# Shaping a minibinder against a Campylobacter OmpR/PhoB-type protein

## The target and its site

The target is an OmpR/PhoB-type domain-containing protein from Campylobacter, and the sequence used may cover only part of it.

Target sequence: MRFKDLNILFVNDDDNINILLKSQKHRFKNLYISCSENFLNFYINCNTSLDMVVLDLDPFYNKNKDIDFKQILSICSHQQFIFLAKNMKTYKRILRDFAGNRSVVFFKPIKLTAIFDNILFLNKKDLKQIINLNHNVSFDVVEERLYKNDSQIFLTNLEHKLILLLIQNINKLTTFEIIDNIVYDGECPSKIAMQNLVGQLRRKLGLKIKSIRSSGYILHSFN

Starting binder: MRNFRIIDKVSKTPSGYVLLEIIVYENADALIPIAQVSMFFPDDVTPEEIEEHRQFYLEAVDN

The two are predicted to dock like this:
């Protein structure tokens, strides 16, 4: 019912849990089940956008002793995770890679029903690290990426630097001098070039970037 | 833990887990967290264990 719109991947090596998961598949749009060894191959070949990946870290690290989690993040860059761990020693191996994300961990022993109840809770919009910039444009804080109507917006290097700087100073004046130093490394060709760059952002994103005469720019928070 | 602004809470979930939530901001004026975690513990977790995990997480964030 409430799970009917969710695509979930559950990664673990426990046969008893997998029997229980198979009995619960009907509750989800898709509930995929993978073993730890096959996780990356499954994920790369999955044609469905996954709302959540539940990853049991204990067997995962045992089966993938040489894998750096940073390599996994390069593949799974936009993915929300729920981690399962025996203890903090296991969980700490991913902490720094997920520091900017909302990290979720369940310490064993696990109640499967509790994980499902928390999938619903965690899939609320206020649980995501997303800043809404207007009605249809959002910024993913963790991945530092922009979306328009759920499609990623690709920016040039200068555009990306500028929008990040404006977001970091949201509701505050970002001066021409600061923009020159941070975005252009002190080598801005002209004020007209900066105006054109802001114009490009306005057009691509439909954002209200206010120009303050003789001073700089302000990006206002969406409300 | 330099000048972090930390918001945390311990609660019980309807499913019987003990939940520790921590949000860390770089400073009082930051709009974007630098770290956030939800830790779900079995219901037999002790307050000492919760505090131990809290401190370990905050130390990891500080490094």
């Amino acid at each position: 019912m409430r799970f009917k719109d969710l695509n979930i991947l559950f990664v673990n090596d426990d046969d008893n849990i997998n029997i229980l998961l198979k009995s619960q598949k009907h509750r989800f749009k898709n509930l995929y089940i993978s073993c730890s060894e096959n996780f990356l191959n499954f994920y790369i070949n999955c044609n469905t956008s996954l709302d959540m990946v539940v990853l049991d870290l204990d067997p995962f690290y045992n089966k993938n002793k040489d894998i750096d989690f940073k390599q996994i993040l390069s593949i799974c860059s936009h993915q929300q995770f729920i981690f399962l761990a025996k203890n903090m020693k296991t969980y700490k191996r991913i902490l720094r890679d997920f520091a900017g994300n909302r990290s979720v961990v369940f310490f064993k022993p696990i109640k499967l029903t509790a994980i499902f109840d928390n999938i619903l809770f965690l899939n609320k919009k206020d649980l995501k690290q997303i800043i809404n910039l207007n009605h249809n444009v959002s910024f993913d804080v963790v991945e530092e990426r922009l979306y328009k109507n759920d499609s990623q917006i690709f920016l040039t290097n200068l555009e990306h630097k500028l929008i990040l700087l404006l977001i970091q100073n949201i509701n505050k004046l970002t001066t021409f001098e600061i923009i020159d130093n941070i975005v252009y490394d002190g080598e801005c060709p002209s004020k007209i070039a900066m105006q054109n760059l802001v114009g490009q952002l306005r057009r691509k994103l439909g954002l209200k970037i206010k120009s303050i005469r003789s001073s700089g720019y302000i990006l206002h928070s969406f409300n | 833990m330099r000048n972090f602004r930390i918001i945390d809470k311990v609660s019980k979930t309807p499913s019987g887990y003990v939940l520790l939530e921590i949000i860390v901001y770089e400073n009082a004026d930051a709009l974007i967290p630098i770290a956030q975690v939800s830790m779900f513990f079995p219901d037999d977790v002790t307050p000492e264990e919760i505090e131990e995990h809290r401190q370990f997480y905050l130390e990891a964030v500080d490094n």

The site centres on a target strand running from Ser103 to Phe107. Beside it lie a helix carrying Met88 and Leu95, and a loop leading through Pro109 into a helix carrying Ala114. At the start, the binder's third strand pairs with the target strand through backbone hydrogen bonds. The binder has 63 residues, so any higher number belongs to the target.

All structures and outcomes here are model predictions, and experiments might show something different. Each design is made from the best design so far and compared with it.

## The strands and the loop at position 15

Problem: What happens when the binder's Ala35, in strand 3, changes to Ile?

Solution: The design scores below the starting binder, which stays in place. Ala35 only grazes the target's Ala99. Ile reaches Gly100 and Asn101 too, but just as lightly. The binder shifts, and its Ser15 gains a backbone hydrogen bond to Lys111. The extra bulk seems to move the binder without finding a pocket to fill.

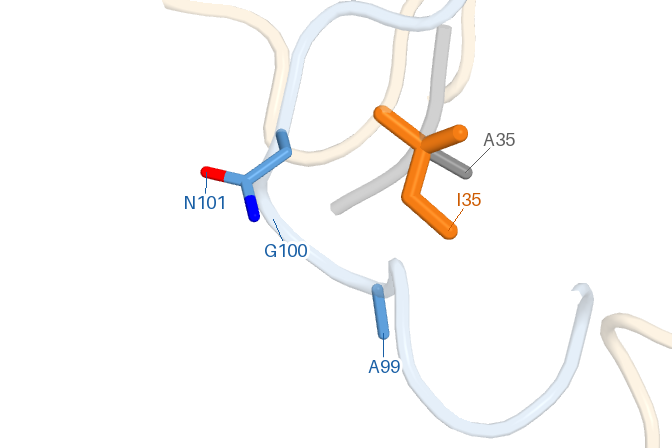
Ala35 to Ile near Ala99, Gly100 and Asn101, with the old side chain gray, the new one orange and target residues blue. In every panel, a dashed line is a polar contact in that particular model; the description keeps to bonds found in a majority of the models.

Problem: How does swapping Tyr17 to Arg, in the binder's strand 2, work out?

Solution: The swap is predicted to be severely damaging and is dropped. Tyr17 rests against the target's Phe106 and Ala114 and hydrogen-bonds to the backbone of Pro109 and Lys111. With Arg, no reliable binding arrangement emerges. A flexible, charged side chain is probably a poor substitute for a ring on this largely nonpolar patch.

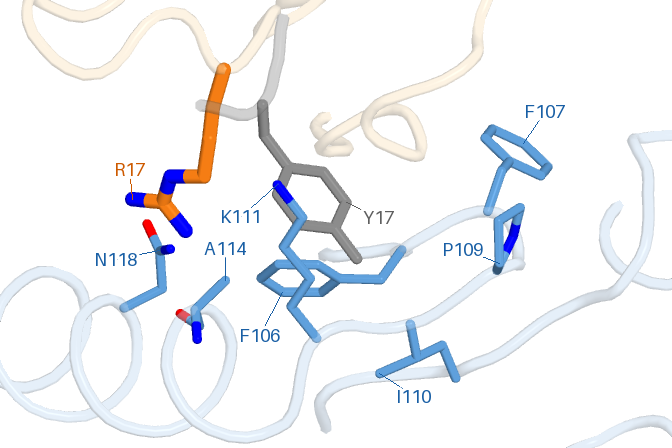
Tyr17 to Arg, shown with target residues including Phe106, Pro109, Lys111 and Ala114.

Problem: What follows from combining Tyr17 to Trp, Ser38 to Gly in strand 3, and His53 to Tyr in the binder's helix?

Solution: This design scores far below the starting binder and is set aside. Its placement on the target is uncertain. Besides Tyr17, it alters Ser38, whose backbone pairs with Ser103 and Val105, and His53, which lies against Met88 and Phe107. Larger rings may crowd the interface and Gly may loosen the strand, but the effects cannot be separated.

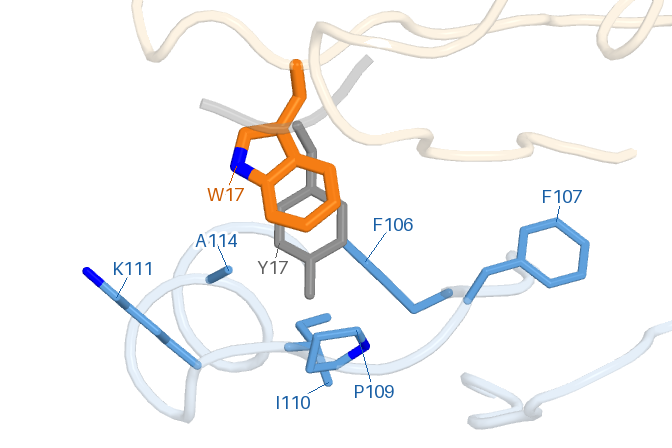
Tyr17 to Trp, with target residues including Phe106, Pro109 and Ala114.

Problem: What is the effect of Ser15 to Asp, in a binder loop?

Solution: The swap is predicted to be advantageous, and this becomes the best design so far. Like Ser, Asp touches the target's Ala114. It also brings a negative charge close to Asp117, which would normally be unfavorable, so the contacts do not explain the gain.

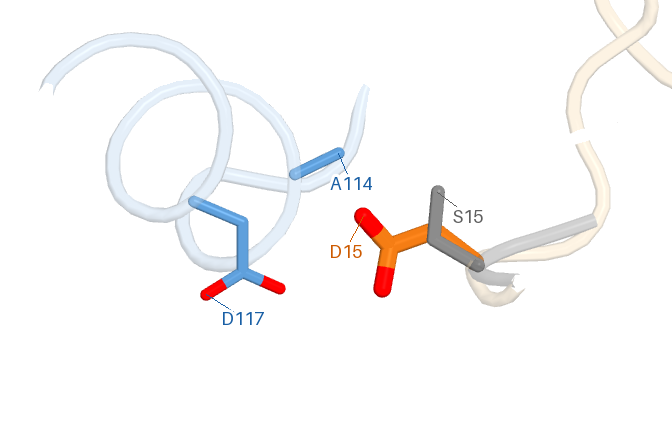
Ser15 to Asp beside the target's Ala114 and Asp117.

## Strand 3 and its neighbors

Problem: How does the binder fare with Phe41 to Ala in strand 3, plus His53 to Leu and Ala60 to Lys in the helix?

Solution: Together the swaps are predicted to be very damaging, and none is kept. Before them, Phe41 meets the target's Phe107, His53 meets Met88 and Phe107, and Ala60 meets Leu95. Afterwards the model cannot place the binder with confidence. Removing an aromatic contact or putting a charge beside Leu95 could each be costly, but no single swap can be blamed.

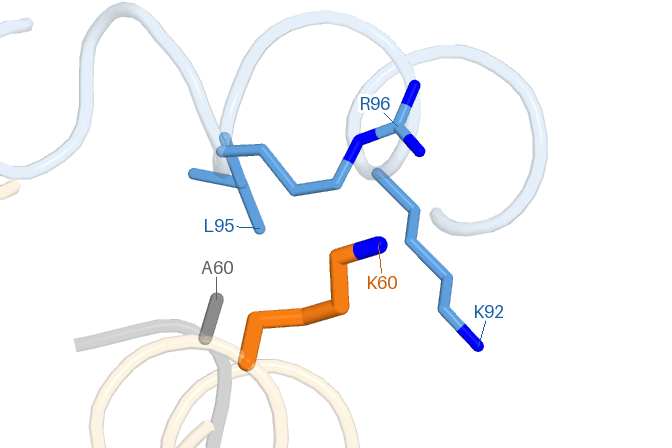
Ala60 to Lys, shown with the target's Lys92, Leu95 and Arg96.

Problem: What does Gln36 to His do in the binder's strand 3?

Solution: The swap is predicted to be tolerated, scoring about level with the best design so far, and Gln stays. Both residues lie against the target's Arg102 and pair with the backbone of Ser103. His adds a hydrogen bond to Arg102 and a contact with Val142, with no evident benefit.

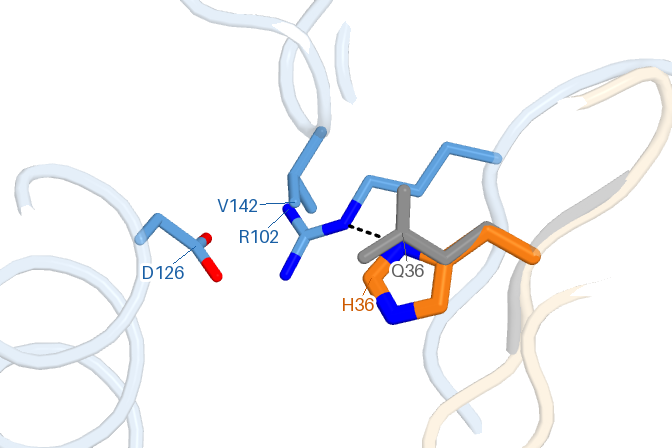
Gln36 to His with the target's Arg102, Asp126 and Val142.

Problem: What comes of swapping the binder's Phe40, also in strand 3, to Gln?

Solution: The design scores far below the best design so far and is discarded. Phe40 nestles against the target's Val104, Phe106 and Asn118, while its backbone bonds to Val105 and Phe107. No dependable complex is predicted with Gln. It could make the same backbone bonds, so the likely cause is a polar amide replacing a large hydrophobic ring.

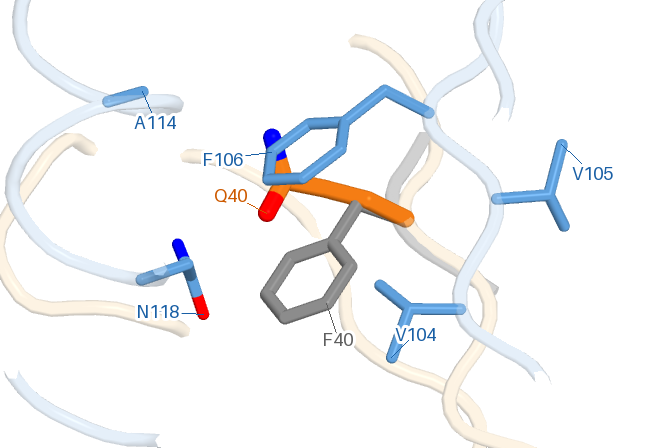
Phe40 to Gln among target residues including Val104, Phe106 and Asn118.

Problem: How does Ala35 to Ile behave in the binder that now carries Asp15?

Solution: Here the swap is predicted to be strongly damaging, and Ala remains. Ala35 again only brushes the target's Ala99, while the Ile version has no trustworthy placement. Both attempts suggest that a bulky, branched residue fits poorly here, though the contacts do not say why the loss is larger this time.

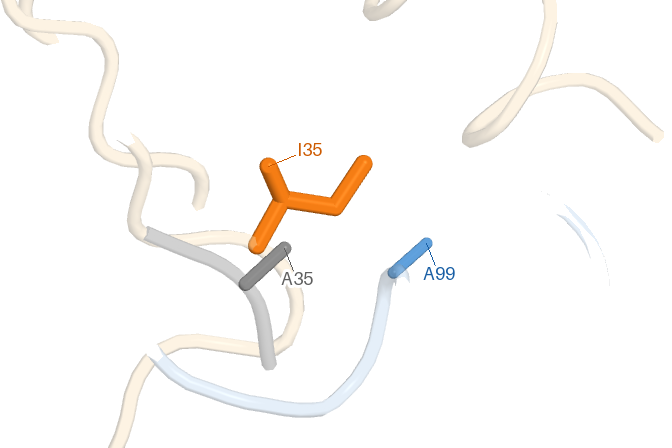
Ala35 to Ile next to the target's Ala99.

Problem: What happens when the binder's loop residue Asp15 changes to Ala?

Solution: This design scores below the best design so far, so Asp is retained. Ala removes the like-charge pairing with the target's Asp117, but it also loses the contact with Ala114 and finds no steady partner, and the binder shifts. Keeping in touch with this helix may matter more than relieving the repulsion.

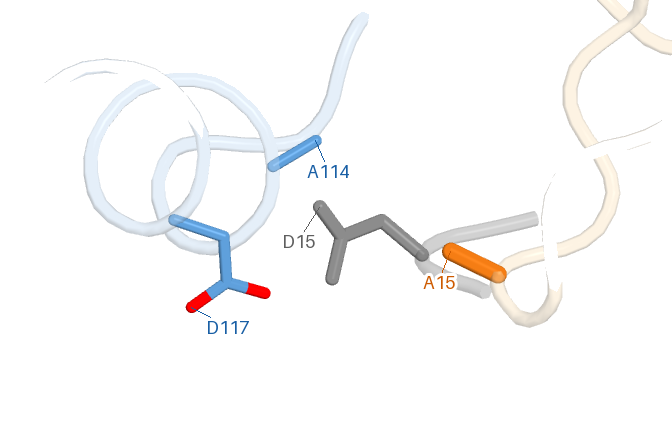
Asp15 to Ala near the target's Ala114 and Asp117.

Problem: What is the result of Phe40 to Met in the binder's strand 3?

Solution: The swap is predicted to be damaging and is not carried forward. Met keeps the backbone bonds and the contacts with the target's Phe106 and Asn118, but loses Val104. The binder's Tyr17 also loses Phe106 and its bond to Pro109, while Leu31 picks up Ile131. Met's hydrophobicity may explain why it costs less than Gln, yet it apparently cannot fill the space as a ring does.

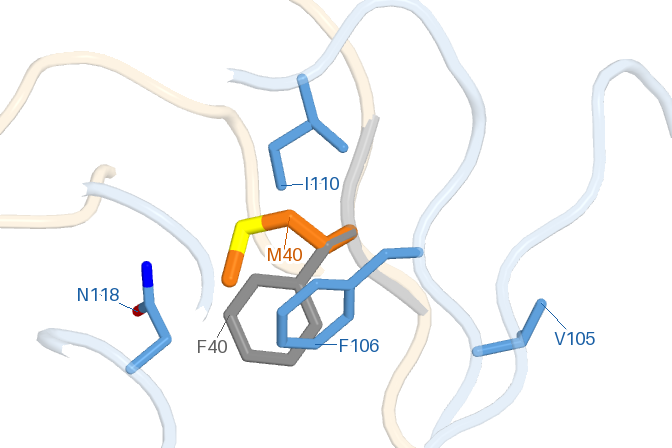
Phe40 to Met with the target's Val105, Phe106, Ile110 and Asn118.

## The sheet and its flanking loops

Problem: How does Val37 to Ile, in the binder's strand 3, affect the design?

Solution: It scores far below the best design so far, and Val stays. Val37 sits lightly against the target's Tyr91 and Ser103. Ile presses on Ser103, and the binder moves. Its Glu52 gains a salt bridge to Lys89 and Ala60 reaches Arg96, but Asp15 loses Ala114, and Tyr17 loses Phe106 and its bond to Pro109. One added carbon seems enough to pull the binder away from these partners.

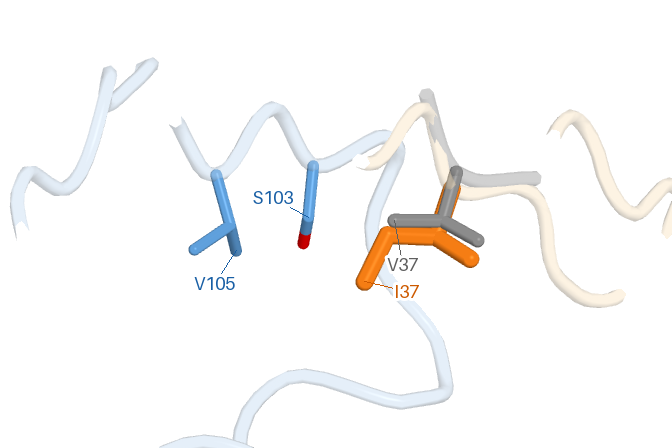
Val37 to Ile beside the target's Ser103 and Val105.

Problem: What does Pro33 to Gln do, in the binder loop before strand 3?

Solution: The swap is predicted to be highly damaging and is left behind. Neither residue has a lasting target contact, yet the binder shifts, Tyr17 loses its bond to the target's Pro109, and Met39 loses Val105. Proline restricts the backbone, so it may help by holding the loop in shape.

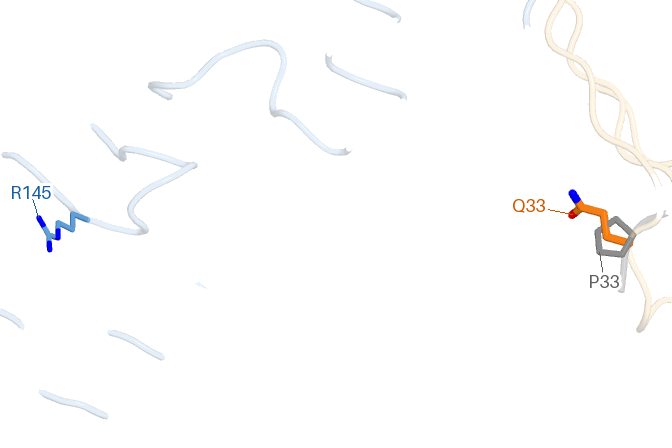
Pro33 to Gln, shown with the target's Arg145.

Problem: What about Pro42 to Met, in the binder loop after strand 3?

Solution: The design scores well below the best design so far, a large loss, so Pro is kept. Pro42 fits against the target's Phe107 and Pro109, whereas Met keeps only Pro109. The binder shifts, and Tyr17 loses Phe106 and its bond to Pro109. The compact, rigid proline ring probably helps seat this end of the strand.

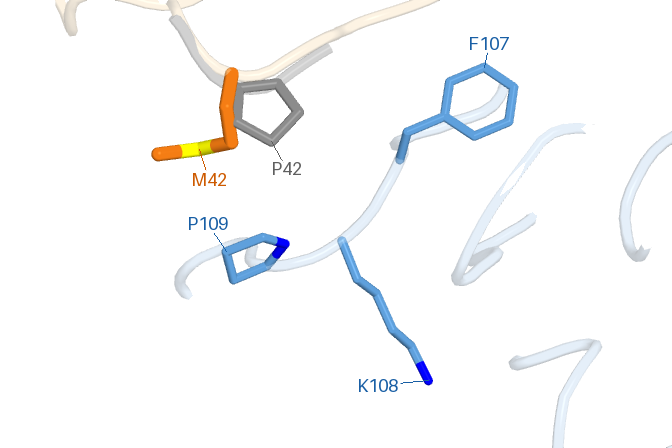
Pro42 to Met with the target's Phe107, Lys108 and Pro109.

Problem: How does the binder respond to Tyr17 to Phe in strand 2?

Solution: This swap is predicted to be damaging, and Tyr remains. Phe still meets the target's Phe106 and Ala114 and adds Ile110. Without the hydroxyl, however, the bonds to the Pro109 and Lys111 backbone disappear, and the binder's Asp15 also loses Ala114. Taken with the Arg result, this suggests that both the ring and its hydroxyl contribute.

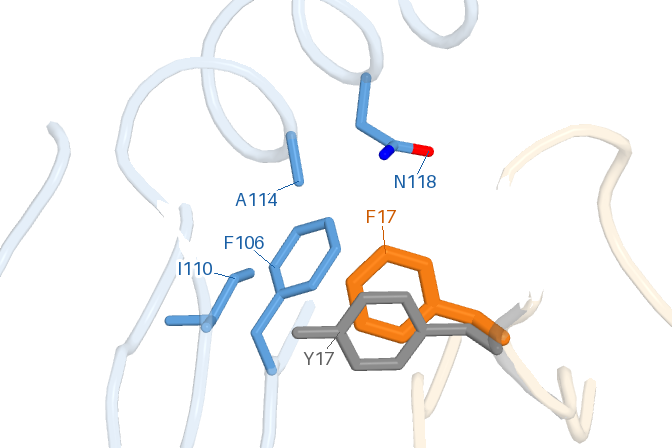
Tyr17 to Phe among the target's Phe106, Ile110, Ala114 and Asn118.

## The helix face and its surroundings

Problem: What is the effect of His53 to Met in the binder's helix?

Solution: The design scores above the best design so far and takes its place. His53 touches the target's Met88 and Phe107, while Met lies along Met88, Tyr91 and Lys92. The binder's Phe41 and Glu49 now reach Met88, although Phe56 loses it, and Glu52 forms a salt bridge with Lys92. A flexible, nonpolar side chain appears to let the two helices settle together.

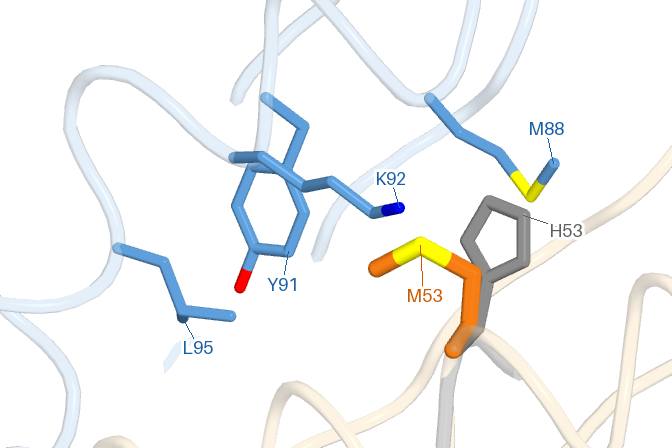
His53 to Met against the target's Met88, Tyr91, Lys92 and Leu95.

Problem: With Met53 in place, what follows from Val37 to Phe in the binder's strand 3?

Solution: The swap is predicted to be severely damaging and is dropped. Where Val only skims the target's Tyr91 and Ser103, Phe contacts Leu95, Ser103 and Val105, but the binder's Met53 loses Tyr91. As with Ile, added bulk at this position seems to gain local contacts at the expense of the wider fit.

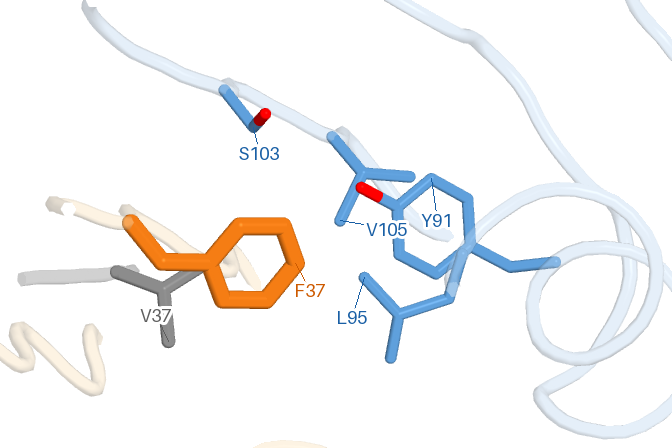
Val37 to Phe with the target's Tyr91, Leu95, Ser103 and Val105.

Problem: What happens when Asp15 to His in the binder's loop is combined with Glu49 to Asp and Ala60 to Val in its helix?

Solution: The combination is predicted to be advantageous, and all three swaps enter the best design so far. Asp15 has only a faint contact with the target's Ala114 by now. His lies against Thr113 and Ala114, hydrogen-bonds to Thr113 and Asp117, and makes a backbone hydrogen bond to Lys111. Asp49 keeps the contact with Met88, Val60 keeps Leu95 and Arg96, and the binder's Glu52 gains packing against Met88 and Lys92. Trading a like-charge pair for hydrogen bonds is a plausible benefit, but no swap is tested alone, so the credit belongs to the group.

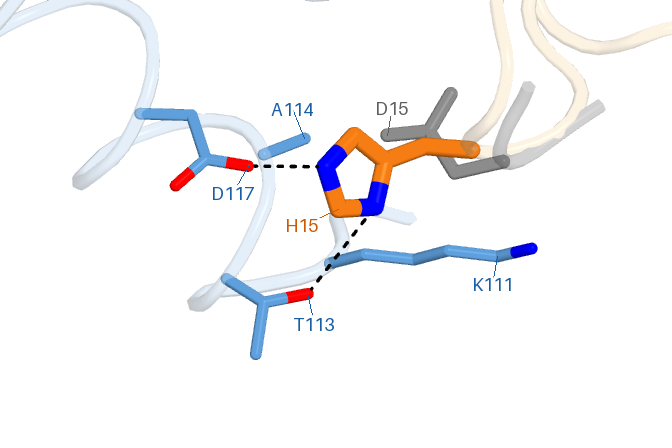
Asp15 to His with the target's Lys111, Thr113, Ala114 and Asp117.

Problem: How does the binder fare with Lys12 to Arg in strand 1, plus Asp49 to Glu and Phe56 to Leu in the helix?

Solution: The design scores below the best design so far, and none of the swaps is kept. Position 12 has no steady target contact either way. Glu49 still meets the target's Met88, and Leu56 meets Lys92 and Leu95 as Phe does. Elsewhere, the binder's Ser38 loses its packing on Val104, and Glu52 loses its packing on Met88 and Lys92. The interface seems to loosen, though the responsible swap is unknown.

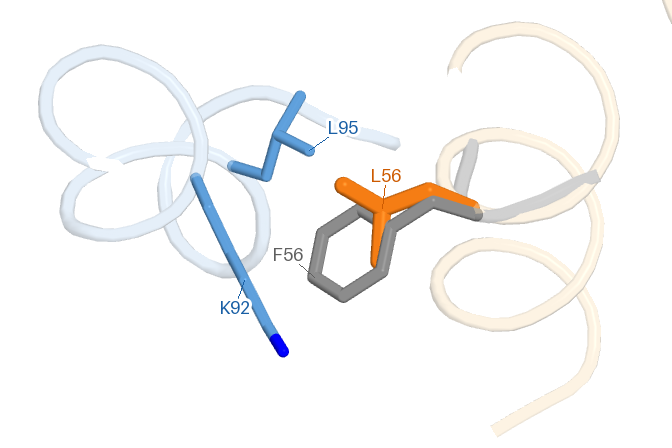
Phe56 to Leu beside the target's Lys92 and Leu95.

## The whole interface

The best design overall carries four swaps from the start: Ser15 to His (by way of Asp), Glu49 to Asp, His53 to Met and Ala60 to Val. It scores far above the starting binder, and its interface is predicted with confidence.

Final binder: MRNFRIIDKVSKTPHGYVLLEIIVYENADALIPIAQVSMFFPDDVTPEDIEEMRQFYLEVVDN

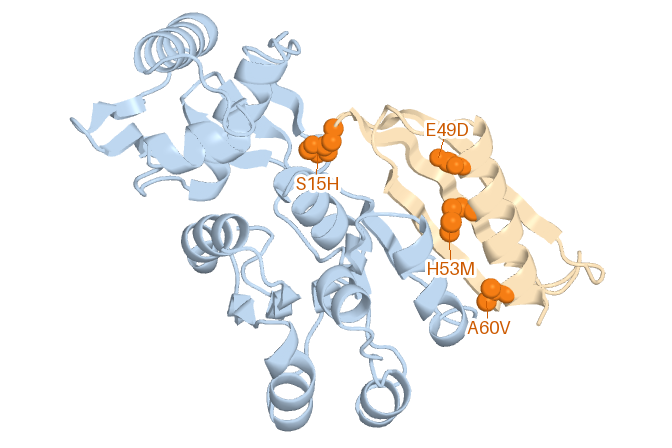
The final complex, with the target pale blue, the binder pale orange and side chains that differ from the start as orange spheres.

## What this target wants

The predictions favor a binder strand that pairs with the target's Ser103, Val105 and Phe107 through the backbone of positions 36, 38 and 40. Two aromatic residues support this pairing. Phe40 covers Val104 and Phe106, while Tyr17 offers a ring to Phe106 and Ala114 and a hydroxyl to the target loop's backbone. Position 15 does best in a design with His, which hydrogen-bonds to Thr113 and Asp117.

Against the target helix from Met88 to Arg96, the predictions favor a largely nonpolar face with Met53, Phe56, Tyr57 and Val60, edged by Glu52 pairing with Lys92. Of these, only Met53 is tested on its own.

The changes to avoid, by these predictions, are added bulk at positions 35 and 37, replacing the prolines at 33 and 42, and losing the ring at 40 or the ring or hydroxyl at 17. New contacts alone are a poor guide, especially when they shift the binder and loosen the hold of Tyr17.